The target is the putative mRNA interferase YoeB from Bacteroidota.

Target sequence: MGKYSVELVGTSKEDLQKIHKSGNKAIIKKIEALFLELSEHPQTGTGKPERLKNLPDMWSRRLDKKNRLLYTISEDLVVVYVVSLQGHYDDK

Starting nanobody, numbered sequentially along its chain: QVQLVESGGGLVQAGGSLRLSCVVSGSISNRYTMGWYRQAPGKQRELVAAIYSLGITFYVDSVKGRFTISKDNAKKTVYLQMNSLKPEDTADYFCNLDDSSDPNSDVWGQGTQVTVSS

Co-folded model of the target and the binder:
């Protein structure tokens, strides 16, 4: 549908298992919507798209107050790599 | 109204295979997630596999490599191919639909029983 392929890498598959196991339907629906946005316009949309300060080329989208989706964009391969859907990321 | 009807369950010997079908009736968007869940007697319902609208799939560890979720958009049907079945897979299997365009969407089927004999 969109021009970018969306691929799950890093810990993202394990993170999805935990999210579905928890039964949080609101986050599940948000993830579905974000996957579609990432395939079409990975730098804009819902969830306040932001670049991370300490990881160049890493982007985030908010899933809710505690959970974020982290991803990278390869313009050369026309792919968005979803790296993590784990909880809140504080500077450590 | 959206309804889900599962079929394909039955009795099978360990090591065998079954293919479950979940047919969606009614009006839905193209922005939905489908999943298969199962519930054994005395246990809580647990996720087995899910498929997103873009075709992204994932599986719980206990079925990975043995079960395959797929969909046919033209037939509005989601399948669960279950291979190398074990007695531990014995359960009622339910399909679930979450339409991301409807925050109140959470549709379940009535279930289909799978019994795996040793």
């Amino acid at each position: 549908m969109g021009k970018y392929s969306v691929e799950l890498v890093g810990t993202s598959k394990e993170d999805l298992q935990k999210i579905h196991k928890s039964g949080n339907k609101a986050i599940i629906k948000k993830i579905e919507a974000l996957f579609l946005e990432l395939s079409e316009h990975p730098q804009t949309g819902t969830g306040k798209p932001e670049r991370l300060k300490n990881l160049p080329d890493m982007w985030s989208r908010r899933l809710d107050k505690k959970n974020r989706l982290l991803y990278t964009i390869s313009e050369d391969l026309v792919v968005v790599y979803v790296v993590s859907l784990q909880g809140h990321y504080d500077d450590k | 109204q959206v309804q889900l009807v599962e079929s394909g369950g039955g009795l099978v010997q360990a090591g065998g295979s079954l293919r479950l079908s979940c047919v969606v009736s009614g009006s839905i968007s193209n922005r939905y997630t489908m999943g298969w869940y199962r519930q054994a007697p005395g246990k809580q319902r647990e996720l087995v596999a899910a498929i997103y609208s873009l075709g992204i799939t994932f599986y719980v560890d206990s079925v990975k490599g043995r079960f395959t979720i797929s969909k046919d958009n033209a037939k509005k049907t989601v399948y669960l191919q279950m291979n190398s079945l074990k007695p531990e897979d014995t359960a009622d299997y339910f399909c679930n639909l979450d339409d991301s365009s409807d925050p109140n969407s959470d549709v379940w089927g009535q279930g289909t029983q799978v019994t795996v004999s040793s």

All structures and outcomes here come from computational predictions of the interface, not from measurements.

Problem: Suppose S101A is introduced into CDR3 of the starting binder, the initial working design. What happens to binding?

Solution: Probably little changes. Neither serine nor alanine makes steady contact with the target here, so the hydroxyl seems dispensable. The working design keeps S101.

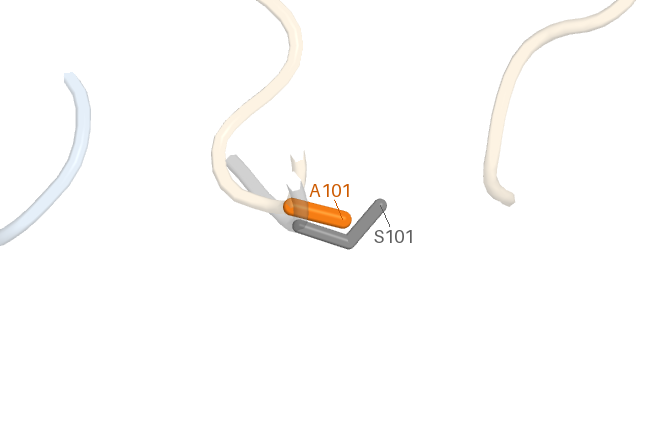
S101A, with the old side chain gray and the new one orange; target residues, blue in other close-ups, are too distant to draw. The close-ups each come from a single predicted structure, whose polar contacts are dashed; some don't hold up in repeat predictions, and the text doesn't count them.

Problem: Is the S100A design better, worse or tied?

Solution: Better, by prediction. Alanine rests against target K29 and E32 just as serine does, so the contacts leave the gain unexplained. This CDR3 site may prefer a small nonpolar group. S100A joins the working design.

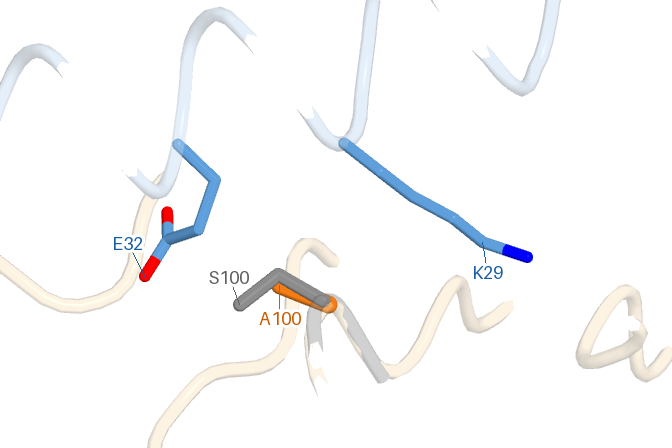
S100A beside target K29 and E32.

Problem: Were the binder to carry D106A, how would it fare?

Solution: Likely far worse than the working design. The CDR3 aspartate lies against target K25 and forms a salt bridge with it, whereas alanine has no lasting target contact. That charge pair appears important, and D106 stays.

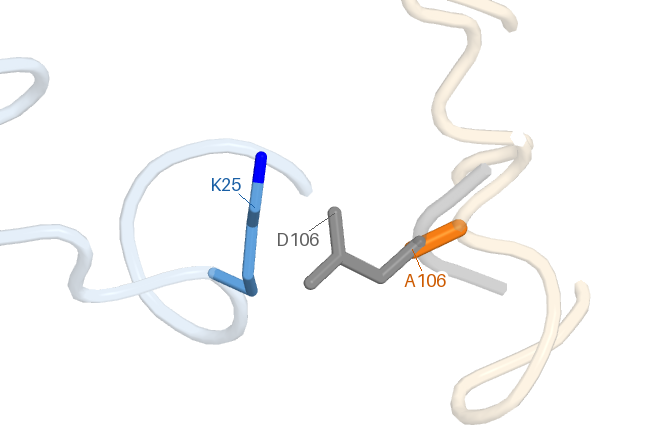
D106A beside target K25.

Problem: Where does F58L, in CDR2, stand relative to the working design?

Solution: Ahead in predicted binding. Leucine keeps phenylalanine's contacts with L16, Q17 and H20 on a target helix and also reaches K13. A smaller, more flexible hydrophobic side chain may fit this surface better. F58L is carried forward alongside S100A.

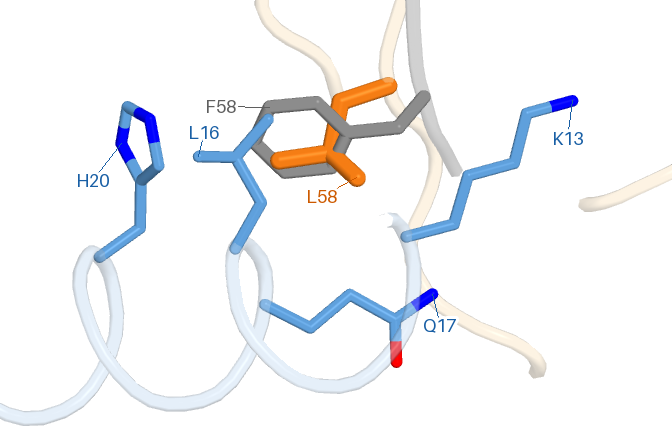
F58L with target K13, L16, Q17 and H20.

Problem: Would the S53I design bind better or worse?

Solution: Far worse, the prediction says. Binder S53, in CDR2, hydrogen-bonds to target E32 through both backbone and side chain. With isoleucine, which is bulkier and lacks a hydroxyl, the binder cannot be placed reliably on the target. Serine stays.

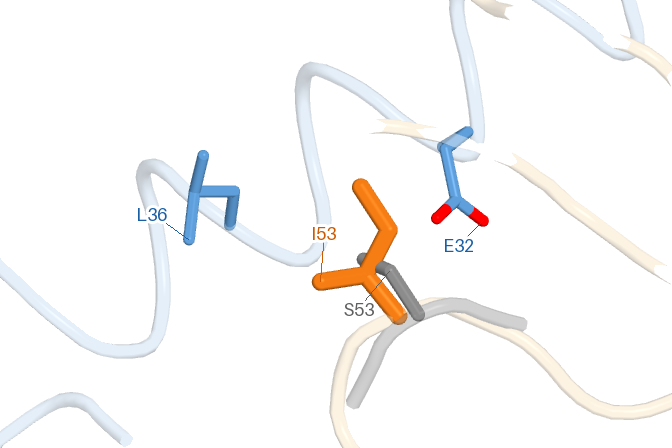
S53I near target E32 and L36.

Problem: Suppose the binder takes on L58Y. What happens to binding?

Solution: It is predicted to weaken sharply. Leucine's fit along the target helix from K13 to H20 gives way to an uncertain binding arrangement. Since phenylalanine is tolerated here, tyrosine's hydroxyl may be more troublesome than its ring. Leucine remains.

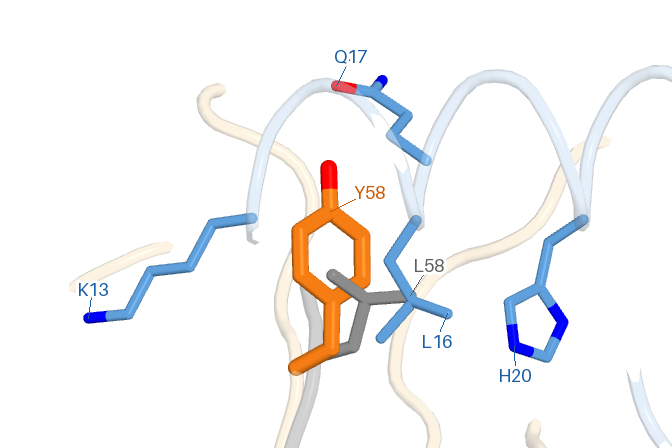
L58Y with target K13, L16, Q17 and H20.

Problem: Which label fits Y52F, in CDR2: better, worse or tie?

Solution: Worse, by a large predicted margin. The ring still meets target L16, E32 and F35 and adds I28, but the hydrogen bond to target H20 disappears. Binder T33 also loses its hydrogen bond to target E32. The tyrosine hydroxyl seems to anchor this region, and Y52 is retained.

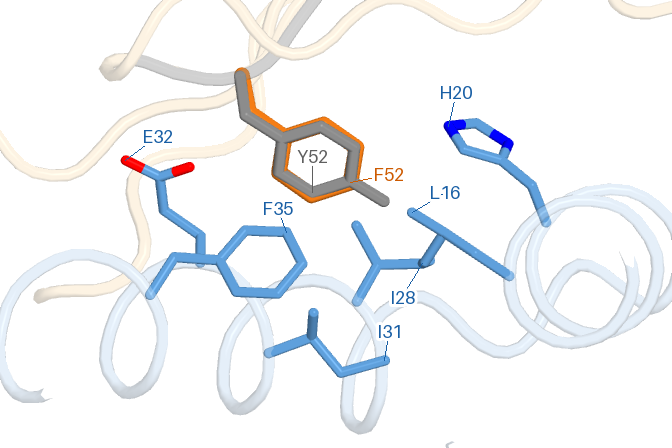
Y52F among target L16, H20, I28, I31, E32 and F35.

Problem: How would a binder carrying L54Y fare?

Solution: Likely much worse than the working design. This CDR2 leucine nestles among target V6, F35, L36 and S39. Tyrosine reaches target M1 and hydrogen-bonds to the backbone of target Y4, but abandons F35 and L36. Two CDR3 backbone bonds to target K29 also vanish. The larger ring may shift the binder, and the replacement is dropped.

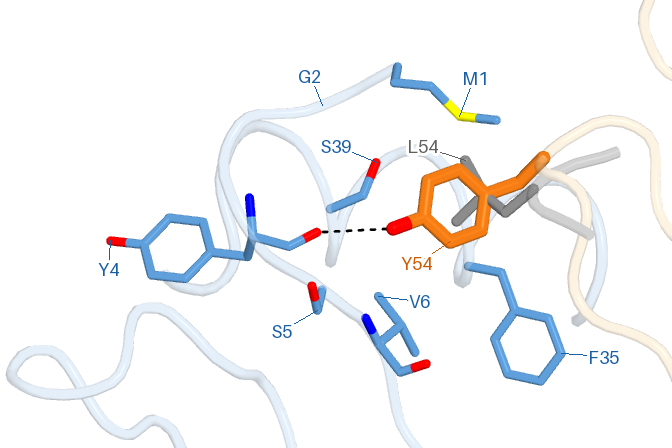
L54Y with target residues including M1, Y4, V6, F35 and S39.

Problem: Where does Y32F, in CDR1, place the binder?

Solution: Level with the working design, as modelled. Either ring only grazes target E32, which suggests that this hydroxyl, unlike that of binder Y52, contributes little. The binder keeps Y32.

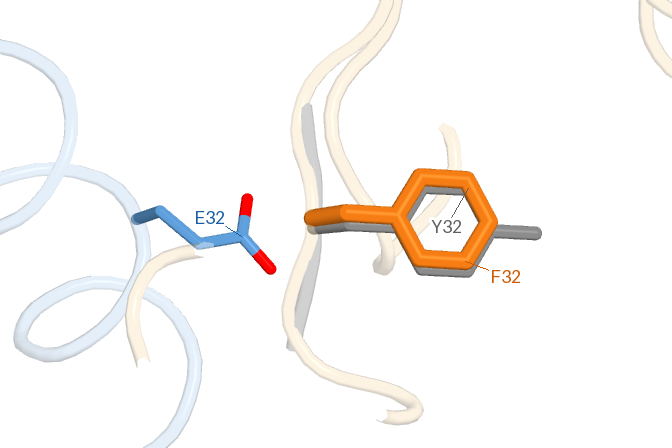
Binder replacement Y32F near target E32.

Problem: Would the S53Y variant bind the target better or worse than the working design?

Solution: It is expected to be far worse. Serine's two hydrogen bonds to target E32 give way to a complex too uncertain to interpret. Tyrosine has a hydroxyl too, but presumably holds it too far out on too large a side chain. S53 stays.

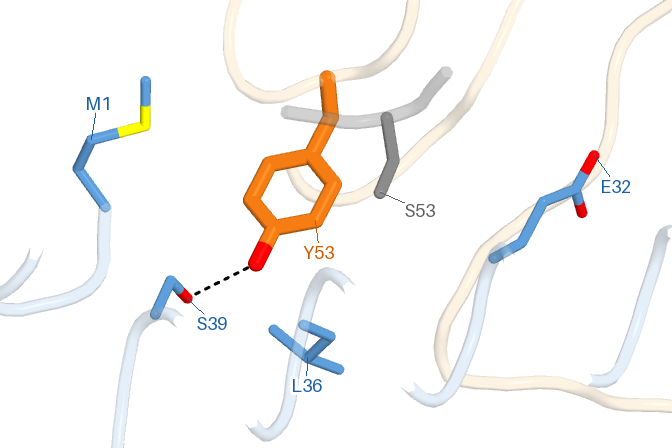
S53Y with target M1, E32, L36 and S39.

Problem: Suppose N104D is made in CDR3. How does binding respond?

Solution: Hardly at all, by prediction. Asparagine and aspartate both merely brush target K29, and the new negative charge forms no salt bridge. Being near a lysine seems insufficient, and the replacement is not adopted.

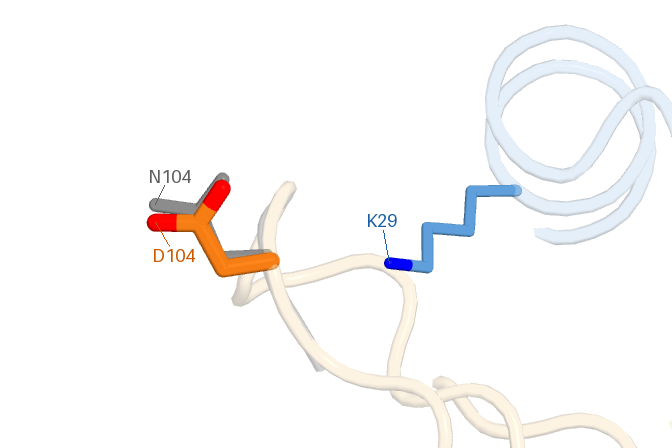
N104D near target K29.

Problem: Does the S105K design count as better, worse or a tie?

Solution: Worse, in the prediction. This CDR3 position hydrogen-bonds to target K29 through its backbone with either side chain, so the contacts do not account for the decline. The working design keeps serine.

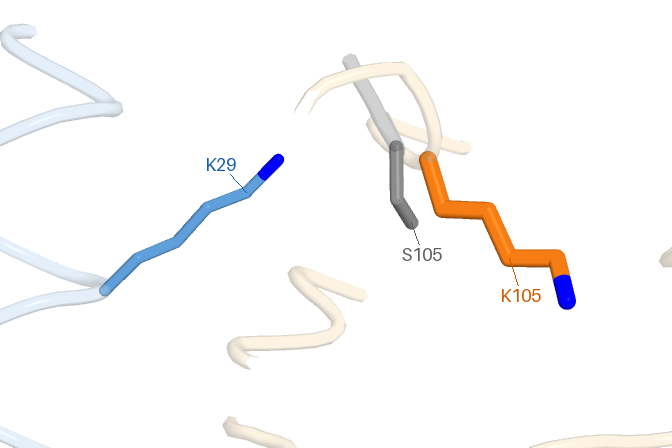
S105K beside target K29.

Problem: Were D106K introduced, how would the binder fare?

Solution: Likely far worse. Lysine still lies against target K25, but the salt bridge is replaced by two neighbouring positive charges. Together with D106A, this suggests that the position needs its negative charge and that contact alone is not enough. D106 remains.

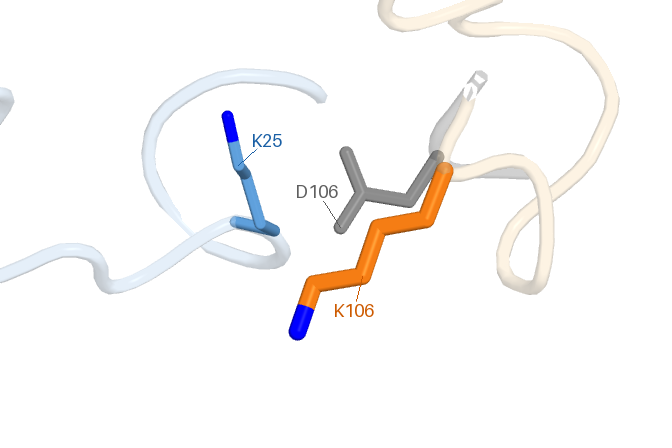
D106K beside target K25.

Problem: Where does S105N stand against the working design?

Solution: Behind it in computed binding. The backbone hydrogen bond to target K29 fades to a glancing contact. Because S105K keeps that bond and also falls behind, a preference for a small side chain fits both results better than bond loss alone. S105 is kept.

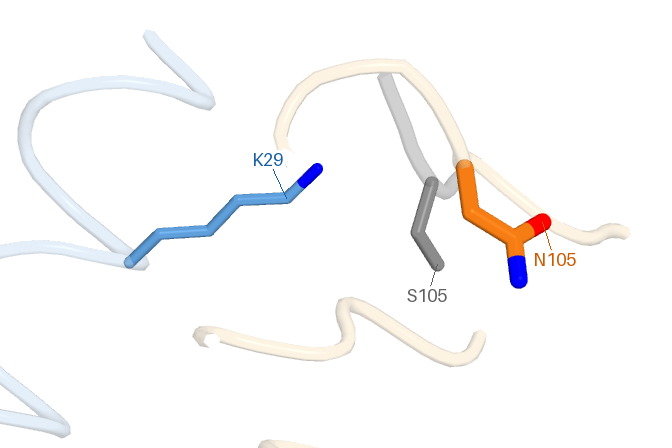
S105N beside target K29.

Problem: Would the L58E design bind better or worse?

Solution: Much worse, according to the prediction. Leucine covers target K13, L16, Q17 and H20, while glutamate yields no trustworthy placement, despite the nearby lysine. As with tyrosine, a polar group seems ill suited to this site. Leucine stays.

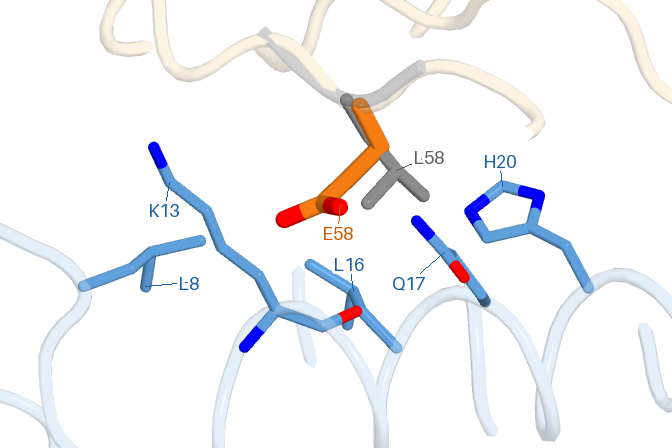
L58E laid onto the earlier design's pose, with target L8, K13, L16, Q17 and H20.

Problem: Suppose CDR2 receives I56Y. What happens to binding?

Solution: It is expected to weaken greatly. Isoleucine spans target V6 and L8 on a strand and F35 on a helix. Tyrosine keeps L8 and picks up target L16, but loses V6 and F35. This hydrophobic patch appears to suit a compact, branched side chain, and I56 is retained.

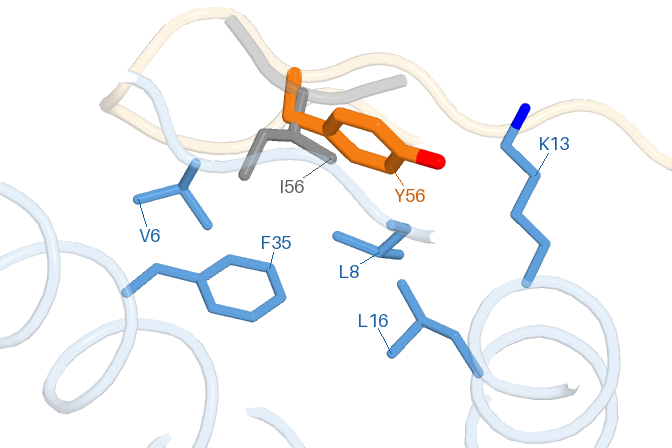
I56Y with target V6, L8, K13, L16 and F35.

Problem: Better, worse or tie: which describes S53P?

Solution: Worse, and predicted to be so by a wide margin. Proline has neither a hydroxyl nor a backbone amide hydrogen; it loses both bonds to target E32 and only skims target L36. All three replacements of S53 point to a need for a small hydrogen-bond donor, so serine stays.

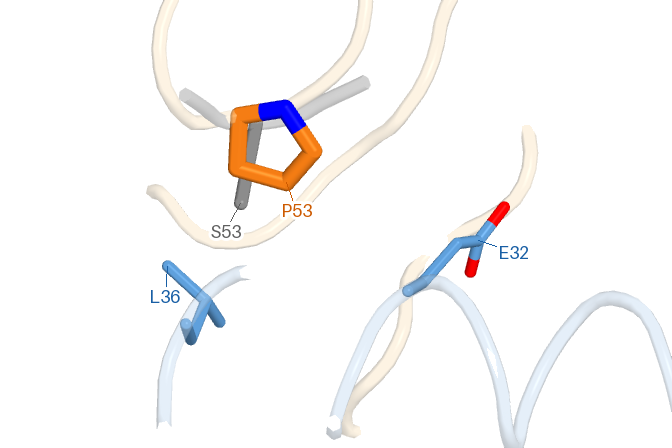
S53P near target E32 and L36.

Problem: Were the binder to carry D98L, in CDR3, how would it fare?

Solution: Likely far better than the working design. Aspartate contacts target K25 and K29, forming a salt bridge with K25. Leucine gives up that bridge but still touches both lysines and adds target I28. Binder Y52 also gains contact with I28, while binder N96 loses its hydrogen bond to K25. Covering I28 and the lysines' hydrocarbon stems plausibly outweighs the lost polar bonds. D98L is kept.

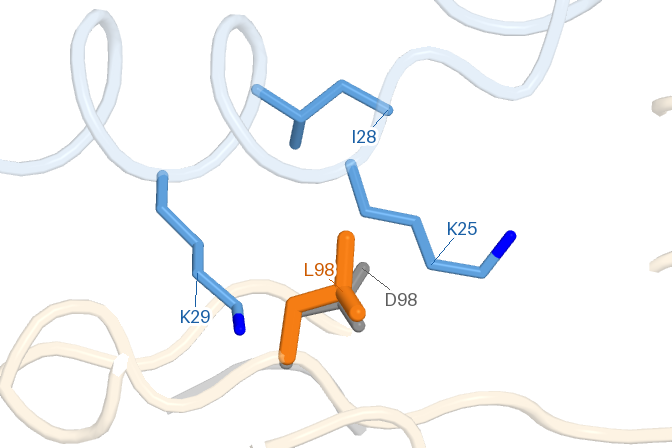
D98L with target K25, I28 and K29.

The best design overall carries F58L, D98L and S100A, and is predicted to bind far better than the starting nanobody.

Final sequence: QVQLVESGGGLVQAGGSLRLSCVVSGSISNRYTMGWYRQAPGKQRELVAAIYSLGITLYVDSVKGRFTISKDNAKKTVYLQMNSLKPEDTADYFCNLLDASDPNSDVWGQGTQVTVSS

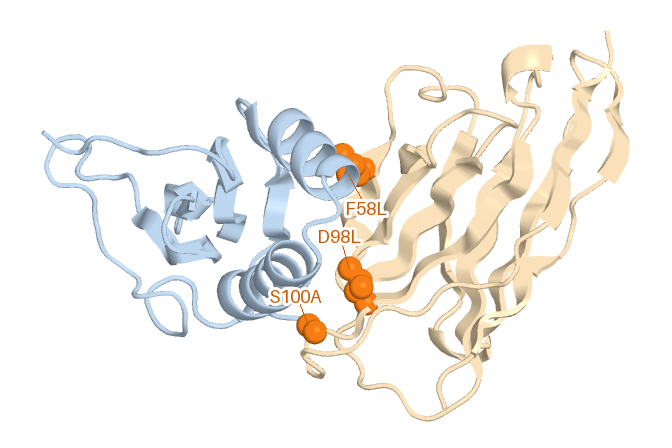
The whole final complex, with the target pale blue, the binder pale orange and the side chains that differ from the start as orange spheres.

Against this target, the predictions favor an interface carried by CDR2 and CDR3. In CDR2, they prefer aliphatic side chains: binder L54 and I56 on the hydrophobic patch around target V6 and F35, and binder L58 against target L16, Q17 and H20. They also favor precisely placed hydrogen bonds, from binder Y52 to target H20 and from the small binder S53 to target E32.

In CDR3, the predictions favor leucine at 98 to cover target I28, alanine at 100, serine at 105 and a negative charge at 106 to pair with target K25. The binder's two starting aspartates at 98 and 106 both bridge to that lysine, yet only 98 benefits from a replacement tried here, so each salt bridge deserves separate judgment.

The modelled outcomes argue against tyrosine at binder positions 54, 56 and 58, glutamate at 58, bulk or proline at 53, larger side chains at 105, and removing the Y52 hydroxyl or the D106 charge. Conservative replacements at binder positions 32, 101 and 104, which have little or no target contact, make little predicted difference.